# Reshaping a minibinder against a bacterial UspA domain-containing protein

A protein surface that mixes greasy side chains with exposed backbone and charged groups poses an awkward chemical problem. Covering the greasy parts is favorable, but any polar group stripped of its water needs a new partner. This site on a bacterial UspA domain-containing protein presented that mixture to a helical minibinder of 64 residues.

Target sequence: MKLLVAYNGTKESEAVLELAKSHSKIFGAKLVVISSSEGGKGEKLEDINKIKRDLENIQEELSKNGIECEVEQLARGLTPGEDIVLYAEENDIDQIYVGIRKKSRTSKLILGSTAQFIILKAKCPVTSVK

Starting binder sequence: SKEEVFEVWLEGLKEAAKALDGELTIEISRSQFEKMIKMLGLSEEELREMRRKFEEYIRELKAQ

All structures and binding effects described here were computed, not measured.

In the starting model, the binder's first helix ran from target His23 and Phe27, past Ser128, to Leu109 and Leu111. Its second helix lay against target Leu120 and Pro125. Each variant introduced swaps into the working design, meaning the best binder so far.

## p.Ser1Gly, p.Val8Trp, p.Leu20Phe, p.Lys35Glu

Predicted binding was much weaker with these swaps, and the starting design was retained. Binder Val8 had rested against target Leu19 and His23, and binder Leu20 against target Leu111 and Gln116, where larger rings may have been hard to fit. Glutamate also could not donate the hydrogen bond that binder Lys35 had made to the backbone of target Ala122. The variant could not be placed reliably, so these explanations remained guesses.

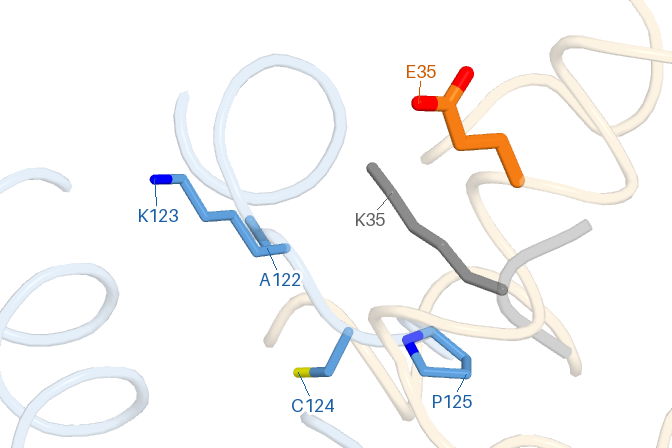
The p.Lys35Glu swap, overlaid on the earlier pose, is shown with the old side chain gray, the new one orange and target Ala122, Lys123, Cys124 and Pro125 blue. In every panel, a dashed line is a polar contact in that particular model; the discussion ignores those that don't recur across predictions.

## p.Trp9Met, p.Glu15Gln, p.Ala16Asn, p.Met39Phe

This combination was strongly disfavored by the calculation and was dropped. Neutral glutamine could not preserve the salt bridge between binder Glu15 and target Lys130. On the second helix, a rigid ring replaced flexible Met39, which had fitted against target Asp94, Gln95 and Pro125. Either change could have mattered, but no dependable complex emerged to inspect.

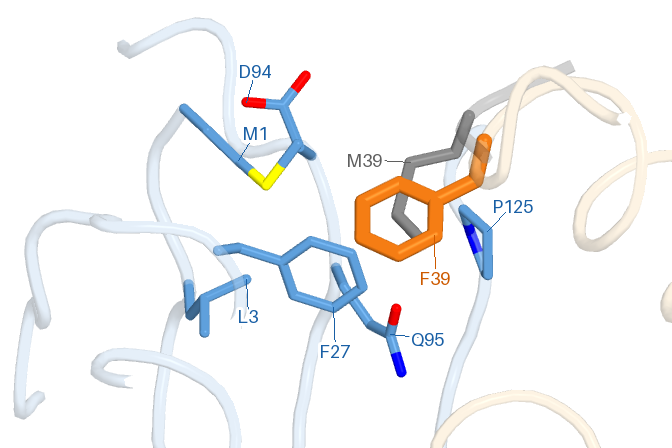
The p.Met39Phe swap is shown among target residues including Phe27, Asp94, Gln95 and Pro125.

## p.Leu13Phe, p.Leu20Ala, p.Gln32Tyr, p.Met36Phe

These swaps were expected to reduce affinity sharply and were not kept. Binder Gln32 had hydrogen-bonded to the backbone of target Cys124 and Val126, a job suited to its amide and difficult for tyrosine to copy. Alanine at binder position 20 also removed most of the side chain that had met target Leu111. How the variant would sit on the target was unresolved.

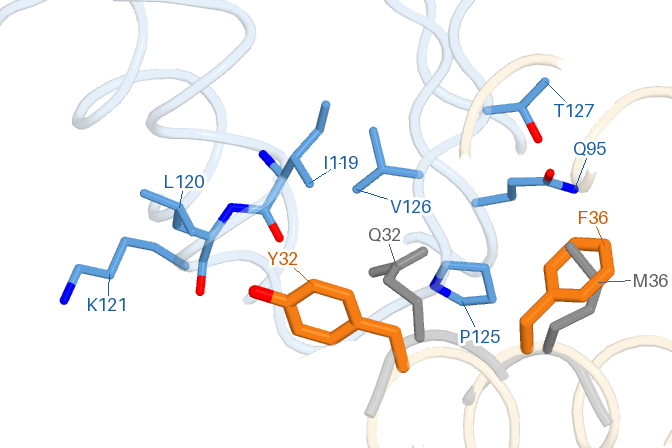
The p.Gln32Tyr and p.Met36Phe swaps are overlaid on the earlier pose near target Gln95, Pro125 and Val126.

## p.Trp9Gln, p.Gly12Glu, p.Glu15Trp, p.Met39Val

The set was predicted to be highly deleterious, leaving the working design unchanged. Binder Gly12 had made a backbone hydrogen bond to target Ser128. Glycine lets a helix approach its partner closely, so glutamate may have crowded that spot. The binder also gave up its charge at position 15 and some reach at 39, and no convincing bound arrangement was found.

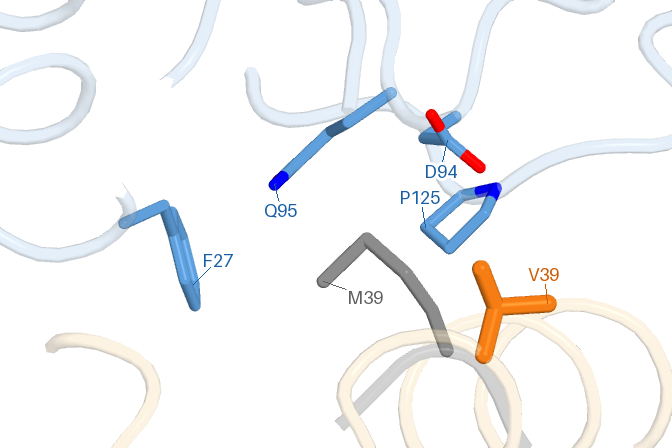
The p.Met39Val swap is superimposed on the earlier pose beside target Phe27, Asp94, Gln95 and Pro125.

## p.Ile28Val, p.Lys35Asp, p.Met36Phe, p.Met39Tyr

Together, these second-helix swaps were predicted to diminish binding and were set aside. Binder Val28 only grazed target Leu120, where isoleucine had packed. Binder Asp35 lacked lysine's hydrogen bond to target Ala122, and of methionine's target partners, Tyr39 retained only Asp94. Those losses apparently outweighed gains such as binder Phe36 reaching target Gln95.

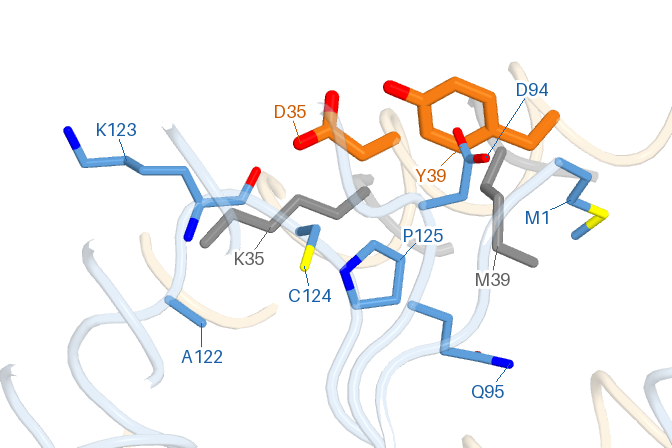
The p.Met39Tyr and p.Lys35Asp swaps appear with target Asp94, Gln95, Ala122 and Pro125.

## p.Gly12Asn, p.Ile28Tyr, p.Lys35Leu, p.Met36Asn

Predicted binding fell steeply, and the variant was discarded. Binder position 12 again acquired a side chain beside target Ser128, while polar asparagine replaced the binder methionine that had covered target Pro125. Crowding and lost hydrophobic contact were both plausible, although the modelled placement was too uncertain to tell.

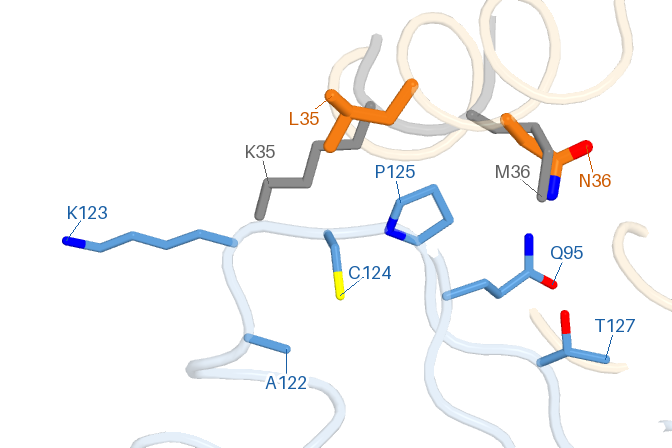
The p.Lys35Leu and p.Met36Asn swaps are drawn near target Gln95, Lys123, Cys124 and Pro125.

## p.Ser29Met

The p.Ser29Met swap was favored by the calculation and entered the working design. Neither serine nor methionine at this second-helix position touched the target consistently, so direct contact did not explain the gain. Elsewhere, binder Ala16 gained contact with target Ile119, and binder Leu20 and Glu23 with target Leu120, while hydrogen bonds to the target backbone at Ala122 and Cys124 disappeared. Methionine suits a helix better than serine does and may have adjusted how the binder sat.

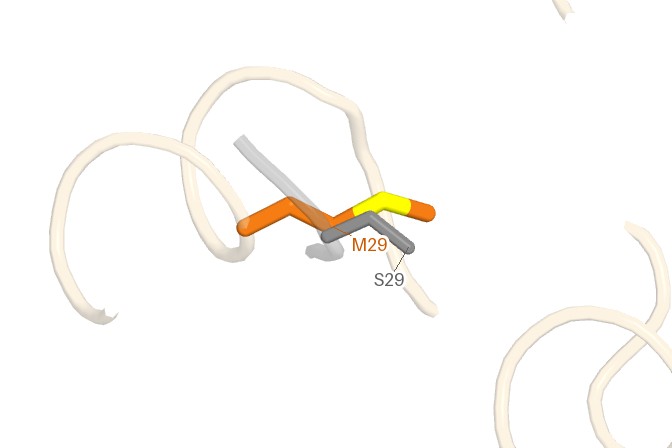
The p.Ser29Met swap is shown with no target residue near enough to draw.

## p.Ile28Gln

On its own, p.Ile28Gln was predicted to be roughly neutral and was not adopted. In the working design, binder Ile28 only brushed target Ile119 and Leu120. Glutamine formed a hydrogen bond to the backbone of target Leu120, but binder Glu23 lost its packing against that residue. The gain and loss may have cancelled.

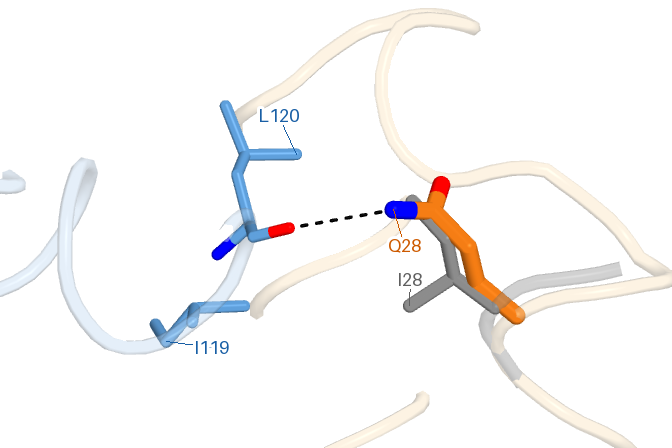
The p.Ile28Gln swap appears beside target Ile119 and Leu120.

## p.Val8Leu, p.Glu15Met, p.Leu20Phe, p.Glu23Gln

This variant was expected to reduce affinity greatly and went no further. Binder Met15 spread across target Ile100, Leu109 and Lys130, while binder Phe20 kept leucine's partners. However, the hydrogen bond from binder Gly12 to target Ser128 vanished, as did the packing of binder Ala16 and Leu24 against target Ile119. The bulkier side chains may have propped the first helix away from the surface.

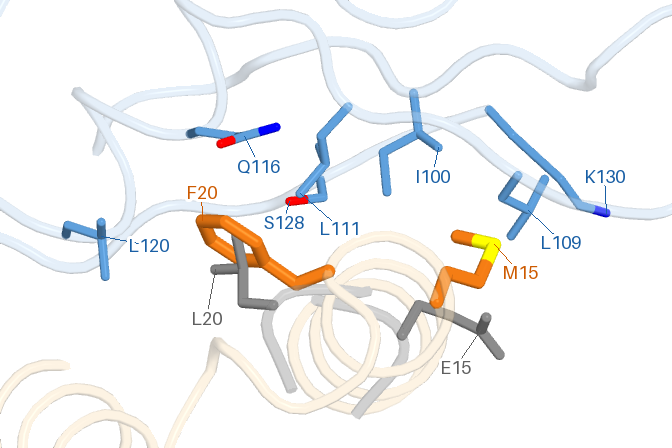
The p.Leu20Phe and p.Glu15Met swaps are shown with target Ile100, Leu109, Leu111, Leu120 and Lys130.

## p.Glu15Arg, p.Leu20Asp, p.Asp21Tyr, p.Glu23Phe

Predicted binding was weaker with this group, so the working design stood. In the binder's loop, Phe23 reached target Leu111, Gln116, Ile119 and Leu120. Yet binder Asp20 surrendered leucine's packing in that same patch, and binder Tyr21 lost aspartate's salt bridge to target Lys108. The new ring may have only partly compensated for putting a short, charged side chain beside a largely greasy surface.

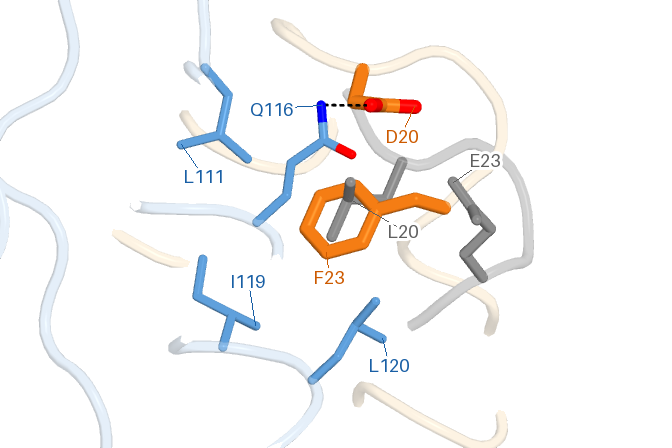
The p.Glu23Phe and p.Leu20Asp swaps are drawn with target Leu111, Gln116, Ile119 and Leu120.

## p.Val5Leu, p.Asp21Tyr, p.Glu23Tyr, p.Gln32Leu

The calculation heavily disfavored these swaps, and none was retained. Binder Val5 had nestled against target His23 and Phe27, where leucine might have fitted less well. Leucine at binder position 32 had no amide to bond with the backbone of target Val126, and the acidic partner of target Lys108 was again removed. Without a trustworthy complex, the new contacts were unknown.

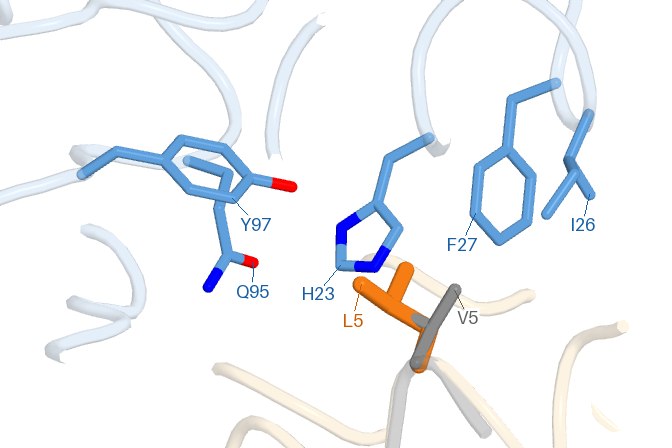
The p.Val5Leu swap appears among target His23, Ile26, Phe27, Gln95 and Tyr97.

## p.Glu15Asp, p.Ala19Met, p.Lys35Ala, p.Tyr57His

This combination was predicted to boost binding, and all its swaps joined the working design. Binder Glu15 had by then only packed against target Leu109, whereas Asp15 also formed a salt bridge with target Lys130. Binder Met19 kept alanine's contacts with target Leu109 and Leu111 and extended to Ile100, as a long, flexible hydrophobic chain can.

Binder Ala35 still touched target Pro125 but lost lysine's contacts with target Lys123, and position 57 on the third helix stayed out of the interface. The first-helix changes offered the likeliest explanation, though neither was tested alone.

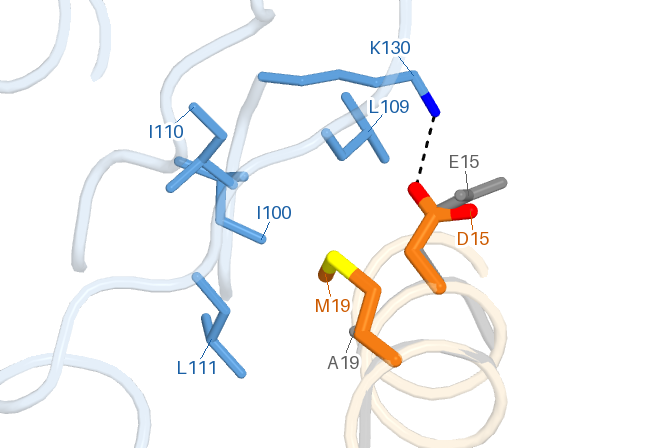
The p.Ala19Met and p.Glu15Asp swaps are shown with target Ile100, Leu109, Leu111 and Lys130.

## p.Lys2Leu, p.Leu20Arg, p.Glu23Ser, p.Ile28Phe

A large drop in affinity was predicted, and these swaps were left behind. Binder Leu20 had lain against target Leu111, Gln116 and Leu120, where burying arginine's charge would probably be costly. Serine may also have been too short to replace binder Glu23, which had hydrogen-bonded to target Gln116. The model settled on no reliable orientation.

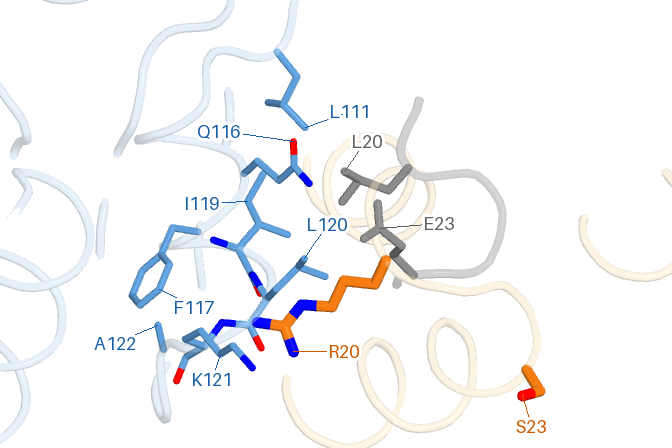
The p.Leu20Arg and p.Glu23Ser swaps are overlaid on the earlier pose near target Leu111, Gln116, Ile119 and Leu120.

## p.Glu3Met, p.Leu24Phe, p.Ile28Gln, p.Met50Ala

These swaps were expected to enhance affinity and were all carried forward. In the binder's loop, Phe24 took over leucine's contacts with target Ile119 and Leu120, offering a broader hydrophobic face. Binder Gln28 again bonded to the backbone of target Leu120, while binder positions 3 and 50 made no lasting target contact before or after.

Binder Lys2, Val8 and Leu20 gained packing against target Phe27, His23 and Ile119, respectively, although hydrogen bonds to target Gln116 and Ile119 were lost. Since p.Ile28Gln alone had been predicted to be about neutral, the gain probably depended on its companions or the changed background.

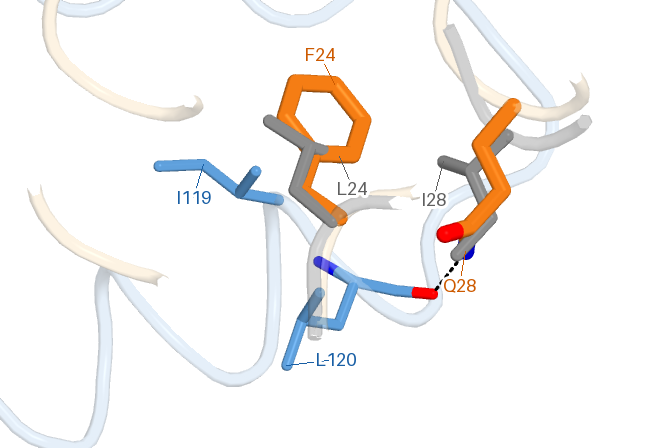
The p.Leu24Phe and p.Ile28Gln swaps are drawn beside target Ile119 and Leu120.

## p.Lys2Leu, p.Trp9Gln, p.Asp15Asn, p.Gln28Met

Predicted binding was far weaker, and the working design stayed as it was. Binder Asn15 remained against target Leu109 but lacked the salt bridge to target Lys130. Binder Met28 touched target Leu120 without bonding to its backbone. Losing these polar links may have outweighed a new hydrogen bond from binder Gln9 to target Gln95. Removing Trp9, which had hardly met the target, might also have disturbed the binder's own packing.

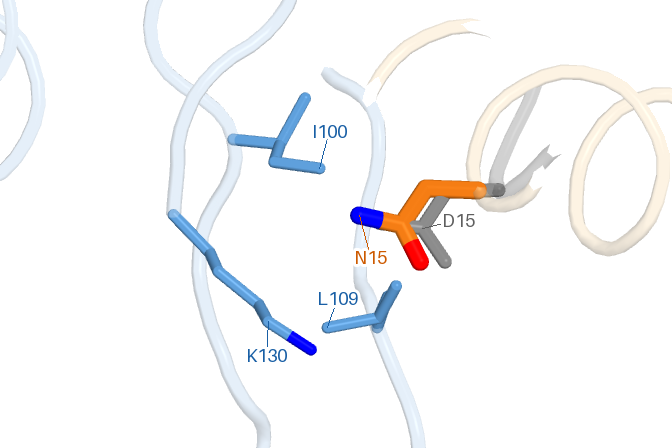
The p.Asp15Asn swap appears with target Ile100, Leu109 and Lys130.

## p.Ala35Gly

The p.Ala35Gly swap left predicted binding about the same and was not taken up. Binder Ala35 had rested its methyl group on target Pro125, which glycine scarcely reached. That small contact apparently contributed little.

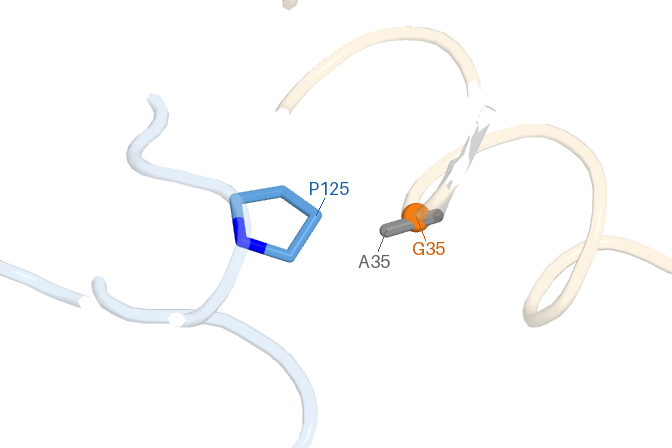
The p.Ala35Gly swap is shown next to target Pro125.

## The resulting design

The best design combined p.Glu3Met, p.Glu15Asp, p.Ala19Met, p.Leu24Phe, p.Ile28Gln, p.Ser29Met, p.Lys35Ala, p.Met50Ala and p.Tyr57His. Its predicted binding was much stronger than that of the starting binder, and its interface was modelled with confidence.

Final binder sequence: SKMEVFEVWLEGLKDAAKMLDGEFTIEQMRSQFEAMIKMLGLSEEELREARRKFEEHIRELKAQ

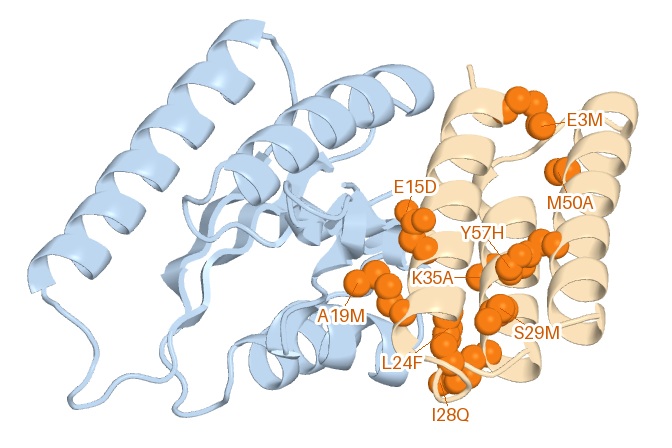
The whole final complex shows the target in pale blue, the binder in pale orange and the side chains that differ from the start as orange spheres.

## What this target wants from a binder

The predictions favored hydrophobic coverage of target Ile100, Leu109, Leu111, Ile119 and Leu120, supplied by binder Ala16, Met19, Leu20 and Phe24. Compact valines at binder positions 5 and 8 met the patch around target His23 and Phe27, while flexible methionines at binder positions 36 and 39 covered the region around target Gln95 and Pro125.

The favored polar links were an acidic residue at binder position 15 for target Lys130, supported by binder Glu11, and glutamines at binder positions 28 and 32 for the backbone of target Leu120 and Val126. Binder Gly12 allowed a close approach to target Ser128. Binder position 35 tolerated small residues, and Met29 was predicted to help without steady target contact.

The calculation disfavored variants that put a side chain at binder position 12, replaced Leu20 with a charged, small or aromatic residue, removed the acid at 15 or lost the amide at 32. Those swaps always came with others, so they marked likely hazards whose individual costs remained unknown.